# A nanobody against a DUF3331 domain-containing protein from Caballeronia

Target sequence: MGPAANGHVSITIRERLTSRTASVSWSDSQLGCFAEQVWSLGRARVEDVCSISGEHIARGDPVFRPRKMRPPAINERSVIAAHHVLDAPLAE

Starting nanobody, numbered sequentially along the chain: QVQLQESGGGSVQAGGSLRLSCVASGSISGIESMDWYRQAPGKQRELVAGIKSSGRTYYGDFVKGRFTISRDNAKNTVYLQMDSLKPEDTAVYYCAATQKLSSVTSDYYWGHGTQVTVSS

In silico complex, binder last:
Amino acid sequence: MGPAANGHVSITIRERLTSRTASVSWSDSQLGCFAEQVWSLGRARVEDVCSISGEHIARGDPVFRPRKMRPPAINERSVIAAHHVLDAPLAE
Amino acid sequence: QVQLQESGGGSVQAGGSLRLSCVASGSISGIESMDWYRQAPGKQRELVAGIKSSGRTYYGDFVKGRFTISRDNAKNTVYLQMDSLKPEDTAVYYCAATQKLSSVTSDYYWGHGTQVTVSS
């Protein structure tokens, strides 16, 4: 799904859960929110822009994205460059 | 809040040109990137071009030198000059902005989109 018309999204990396997973808060002003959603480490399948920093993401770059779920999350295609999670301290 | 307004879309014959504009207004401090995406019916959204606050630009592979992104900082406006248009470029073009608030928190914004139609 593409972006919502007239859309505003807030994203927070809440905590790093494991070496490969993080808790992320994601909200869209019109579509809804996830107070806590698990995102997992993977590789980018398409070129995109990091949702945290605006940096360019090339195909194959390490990223975190929402863990697959059923039905698919409204933000299933969102990506964060992996370093934003990997540079954060692990949760206590 | 940031508001984004696209303009410049329309209908054009194959081989023609269009220039899209995206004006950012509101609380625009901290915008790190402004980007163009496009989405045709039944297809995945794809990155067309982007420009970072540093001025560095990037383009999707399909662009192949046909499009140019630029910015007028005085007007908080980003432009997409589209030349040598093909029917395959028909899509809604969206402007997006990423506003970094911290190393772990951001806001990002999308406009309403502007339709580009290229007829053969």

All structures and outcomes here were computed, so each verdict reflects a predicted interface rather than an assay.

## CDR3 and CDR1 contacts

The first variant was S106A in the binder's CDR3. Ser106 paired its backbone with target Ile11, hydrogen-bonded to the backbone of Ser51 and rested against Ile52. With alanine introduced, the predicted verdict for binding was improvement, and this became the template. Ala106 kept the Ile11 and Ile52 contacts but gave up the bond to Ser51, while binder Asp61 gained a backbone hydrogen bond to target Glu47. A methyl group probably suited the greasy isoleucine neighbor better than a hydroxyl did.

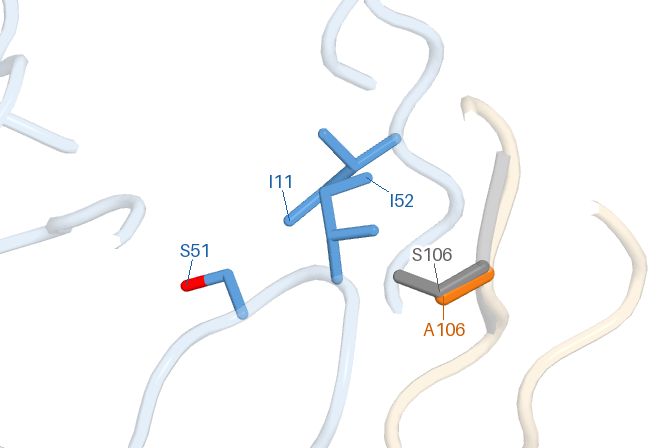
S106A beside target Ile11, Ser51 and Ile52, with the old side chain gray, the new one orange and target residues blue. Throughout, dashed lines are the polar contacts of just the one model drawn; the text follows the consensus of the predictions, so the two can differ.

S33T changed a CDR1 serine that lay against target Gly54 and hydrogen-bonded to its backbone. When it was applied, binding was expected to weaken sharply. The variant could not be placed reliably on the target, and since threonine retains a hydroxyl, the contacts offered no clear explanation.

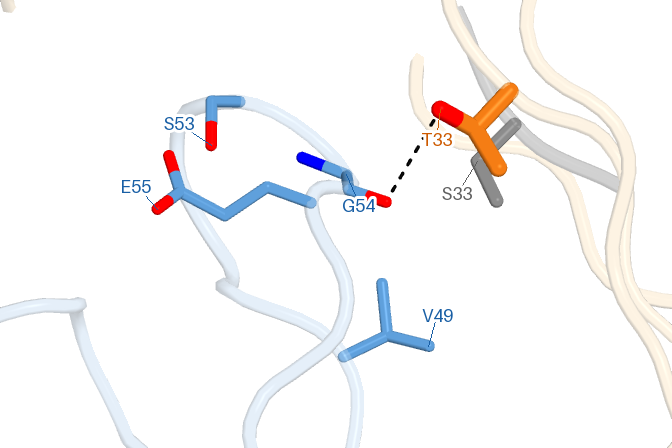
S33T near target Val49, Ser53, Gly54 and Glu55.

Next came D107V, at a CDR3 aspartate that hydrogen-bonded to target His8 and Ser10 and leaned on the histidine. It hurt predicted binding badly, leaving no dependable binding mode. Valine cannot make side-chain hydrogen bonds, so the loop had probably lost a polar anchor.

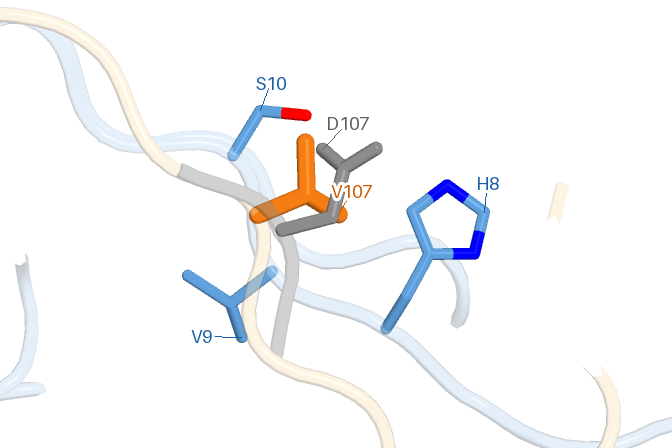
D107V beside target His8, Val9 and Ser10.

## The loops around target Ile52 and Ser53

E32K/K100R altered CDR1 Glu32, which only grazed target Ser53, and CDR3 Lys100, which only grazed target Ile52. With both introduced, the computed verdict was improvement, and the pair joined the template. Lys32 still just brushed Ser53, but Arg100 settled against it, and the nanobody shifted. Binder Val104 now paired its backbone with target Ile11, and binder Thr105 lay against target His8 and Ser10. In exchange, binder Ser33 lost its packing on target Gly54, and binder Asp35 and Tyr37 let go of target Val49 and Asp48, respectively. The new seating of CDR3 may have driven the gain, but neither mutation could be credited alone.

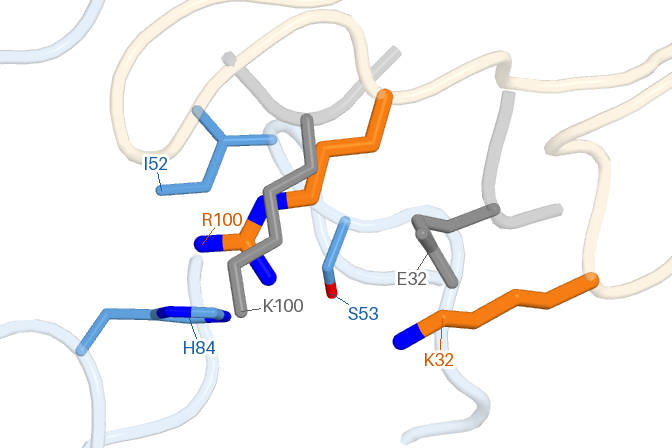
E32K/K100R with target Ile52, Ser53 and His84.

## The end of CDR3 and the target's N-terminal segment

Y109M replaced a CDR3 tyrosine that sat against target Asn6. When it was applied, modelled binding weakened greatly. Met109 lay against target His8 instead. A flat ring may have supported this stretch better than a flexible chain, though that small change in contacts hardly explained so large a loss.

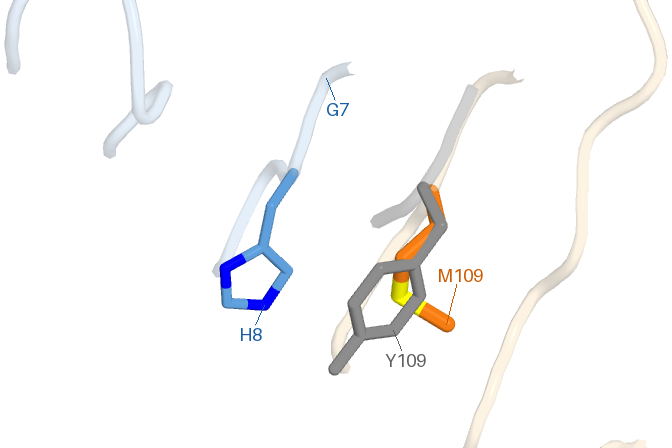
Y109M near target Gly7 and His8, with the old binder laid onto the new pose.

Y108R changed the neighboring tyrosine, which lay along target Asn6, Gly7, His8 and Val9, paired its backbone with Gly7, and both touched and hydrogen-bonded to Asp28. It severely hurt predicted binding, and no trustworthy complex emerged. Arginine might in principle have paired with Asp28, but it probably could not reproduce the fit of the phenol ring.

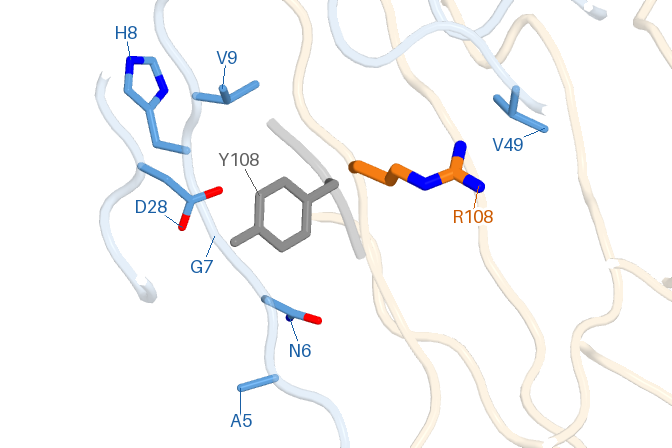
Y108R laid onto the earlier design's pose, among target Asn6, Gly7, His8, Val9 and Asp28.

S33T/Y108F removed just the hydroxyl from that tyrosine, and added a methyl to binder Ser33, which was still bonded to the backbone of target Gly54. With the pair introduced, the predicted verdict was severe impairment. Thr33 kept its bond and also pressed on Gly54. Phe108 lost the Asp28 bond and the broad packing, and paired its backbone with target Val9 instead of Gly7. The contacts of binder Val104 with target Ile11, and of binder Thr105 with target His8 and Ser10, disappeared. New framework contacts, from Tyr37 to target Asp48 and Arg45 to target Met1, did not compensate. The tyrosine hydroxyl may have held CDR3 in register, but this variant could not separate the two mutations.

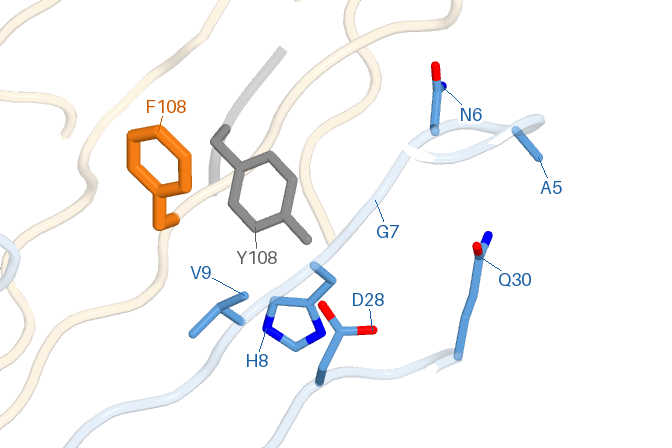
Y108F among target Asn6, Gly7, His8, Val9, Asp28 and Gln30.

R100L/Y109S replaced the binder arginine resting on target Ser53 and the binder tyrosine resting on target Asn6. When both were applied, binding was expected to weaken drastically. No convincing placement was found, and either the lost guanidinium or the lost ring could have been responsible.

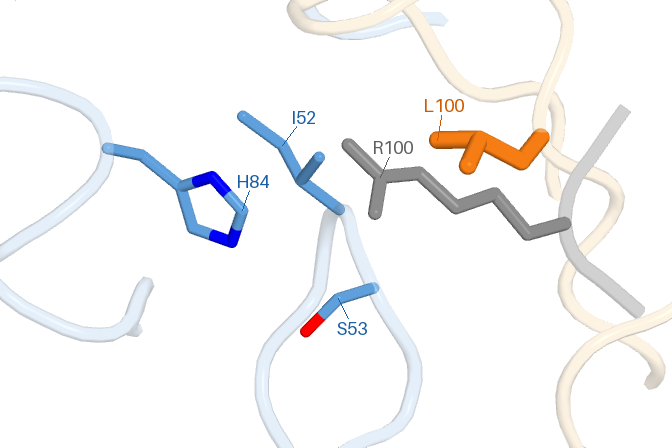
R100L near target Ile52, Ser53 and His84.

## CDR2 and CDR3 along target residues 51 to 56

R56Y changed a CDR2 arginine that had no consistent partner on the target. It left predicted binding about the same, and was not kept. The new tyrosine only skimmed target His56, so the position was probably too peripheral for this exchange to matter.

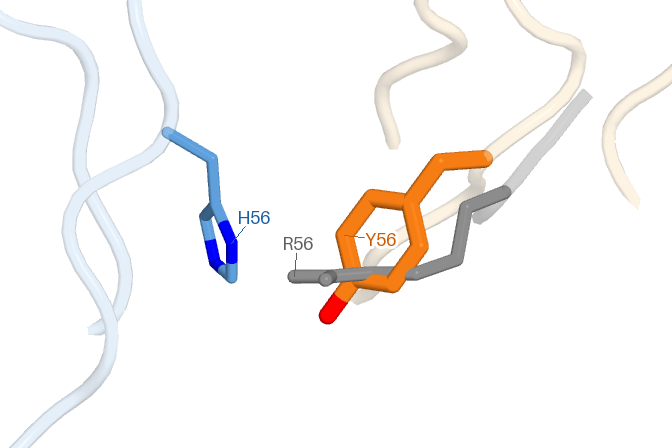
Binder mutation R56Y near target His56.

R100L was then tried alone, again replacing the arginine against target Ser53. With leucine introduced, the computed verdict was severe impairment. Leu100 still reached Ser53, but binder Ala106 came away from target Ile52. Merely touching Ser53 seemed insufficient, and arginine's length or charged tip probably helped seat the loop.

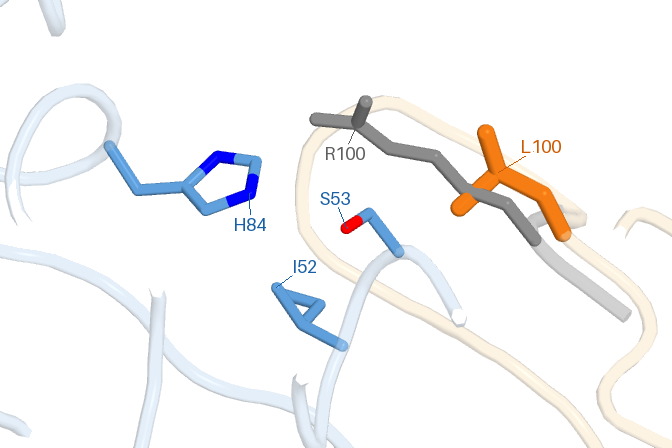
R100L alone, with target Ile52, Ser53 and His84.

K52L/Y58N changed CDR2 Lys52, which only brushed target His56, and Tyr58, which lay against that histidine. When the pair was applied, modelled binding weakened. Leu52 nonetheless met target Glu55 and His56, Asn58 still touched His56, and binder Ser33 regained its packing on target Gly54. Losing an aromatic partner for the histidine, or a positive charge near Glu55, may have outweighed those additions.

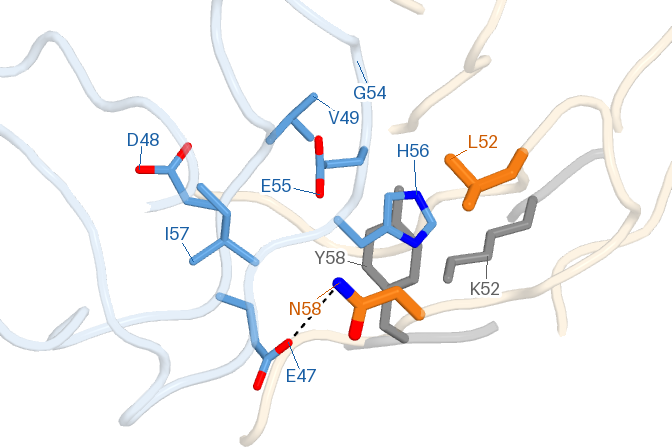
K52L/Y58N near target Glu47, Asp48, Val49, Glu55 and His56.

R100N put a short, neutral amide in place of the binder arginine on target Ser53. It hurt predicted binding heavily and gave no reliable arrangement of the complex. Taken with leucine, this suggested that neither greasiness nor polarity could stand in for a long, positively charged side chain.

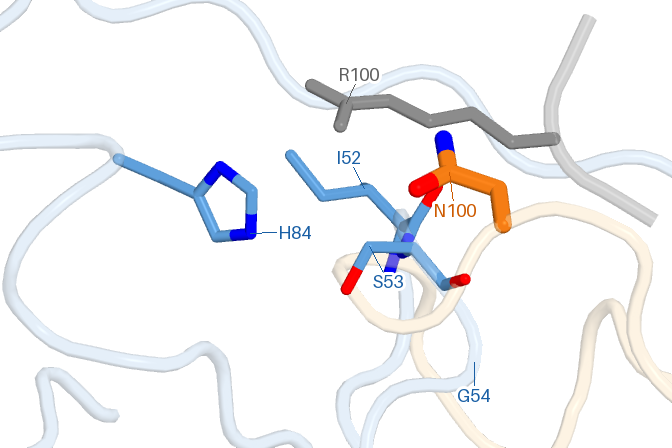
R100N laid onto the earlier design's pose, near target Ile52, Ser53, Gly54 and His84.

T98I/V104I enlarged two CDR3 residues: Thr98, which sat on target Gly54, and Val104, which met target Ile11 through packing and backbone pairing. With both introduced, the predicted verdict was impairment. Ile98 reached target Ser51 as well as Gly54, but the nanobody shifted and Ile104 paired with target Ile13, as the valine had in the starting design. Binder Thr105 left target His8 and Ser10, and binder Ala106 lost its backbone bond to His8. Other starting contacts returned, including binder Gln1 to target His8 and binder Tyr37 to target Asp48. Extra bulk at either position may have pushed CDR3 back toward its earlier register.

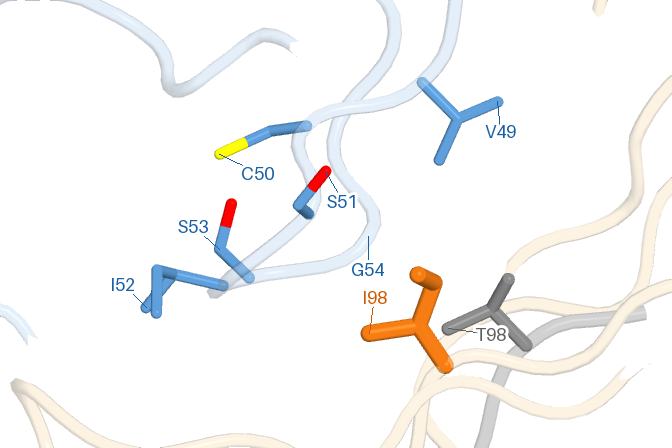
T98I near target Val49, Ser51, Ile52, Ser53 and Gly54.

## CDR1 beside target Ser53 and Gly54

K32T replaced the binder lysine that made only glancing contact with target Ser53. When it was applied, binding was expected to weaken. Thr32 gained a hydrogen bond to the Ser53 backbone, but the nanobody moved. Binder Ser33, Asp35 and Tyr37 recovered their starting contacts, while binder Val104 lost its pairing with target Ile11 and binder Thr105 left target His8 and Ser10. This largely undid the shift seen with E32K/K100R, suggesting that Lys32 helped maintain that seating despite touching so little.

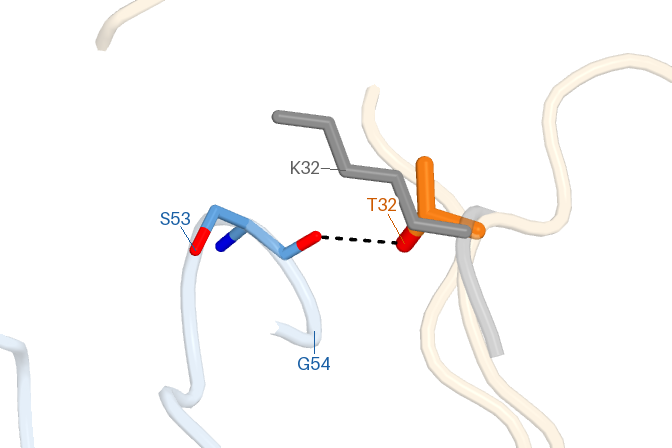
K32T near target Ser53 and Gly54, with the old binder laid onto the new pose.

S33T was tried alone again, now on the template carrying Lys32 and Arg100, where binder Ser33 hydrogen-bonded to the backbone of target Gly54. It helped predicted binding and entered the template. Thr33 kept the bond, binder Lys32 came to rest on target Glu55, and binder Lys52 closed on target His56. Binder Leu47 left target Val49, and binder Asp61 was no longer close to the like-charged target Glu47.

The same mutation had been very damaging in the model before E32K/K100R, so the shifted seating may have made room for its methyl group. The result also pointed to Y108F as the likely liability in S33T/Y108F.

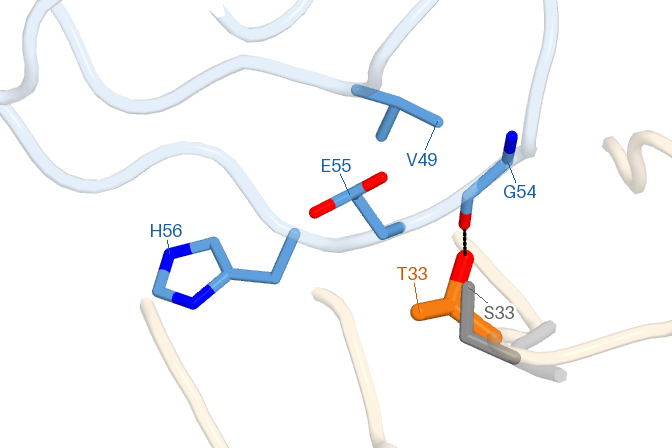
S33T near target Val49, Gly54, Glu55 and His56.

## CDR3 at target His8

D107Y replaced the binder aspartate that still hydrogen-bonded to target His8. With tyrosine introduced, the computed verdict was severe impairment. Tyr107 lay against His8 without bonding to it, and binder Thr105 traded its packing on target Ser10 for a hydrogen bond. Farther away, binder Lys32 left target Glu55 and binder Thr33 lost its bond to target Gly54. As with valine, the missing carboxylate was the likely cause.

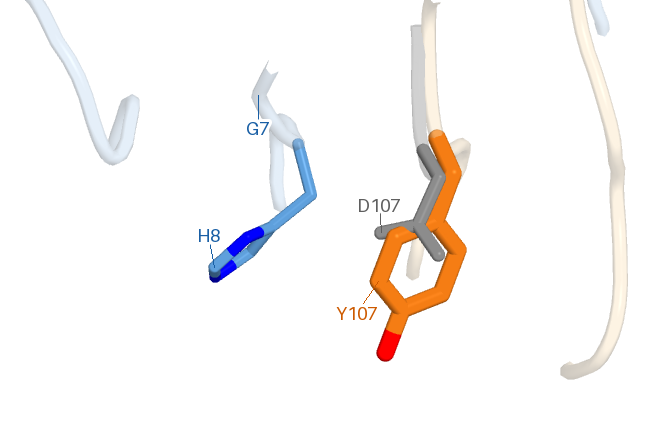
D107Y beside target Gly7 and His8.

## What this target wants

The best design carried E32K/S33T/K100R/S106A. Its interface was modelled with confidence, and its predicted binding was far better than that of the starting nanobody.

Final sequence: QVQLQESGGGSVQAGGSLRLSCVASGSISGIKTMDWYRQAPGKQRELVAGIKSSGRTYYGDFVKGRFTISRDNAKNTVYLQMDSLKPEDTAVYYCAATQRLSSVTADYYWGHGTQVTVSS

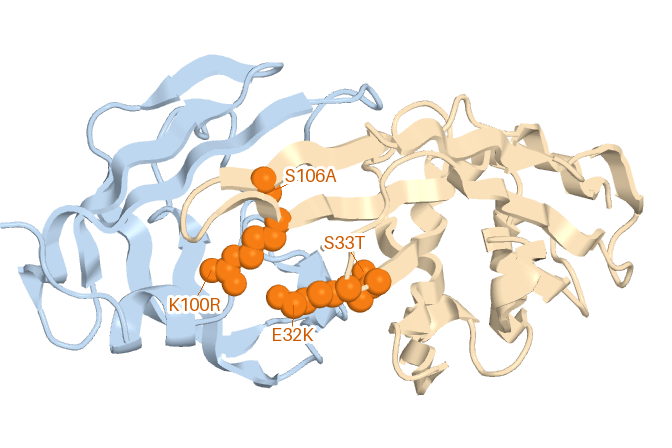
The whole final complex, with the target pale blue, the binder pale orange and side chains that differ from the start as orange spheres.

The predictions favored a CDR3 running along the target's N-terminal segment, with binder Val104, Ala106 and Tyr108 pairing their backbones with target Ile11, Val9 and Gly7, respectively. They preferred small, nonpolar alanine at binder position 106 against target Ile52, aspartate at 107 for target His8, tyrosine at 108 with its hydroxyl available to target Asp28, and tyrosine at 109 against target Asn6.

Along target Ser53 to His56, they favored arginine at binder position 100, lysine at 32 and, with those in place, threonine at 33 bonded to the Gly54 backbone. Binder Lys52 and Tyr58 were best left against target His56, though they were only changed together, while binder position 56 accepted arginine or tyrosine. Framework contacts, including the salt bridge from binder Asp61 to target Arg59, completed the interface but were not tested by mutation.

The predictions argued against shorter, neutral residues at binder positions 32 and 100, against giving up the carboxylate at 107 or the tyrosines at 108 and 109, and against enlarging 98 and 104 together. New local contacts did not pay when they came at the cost of the CDR3 register.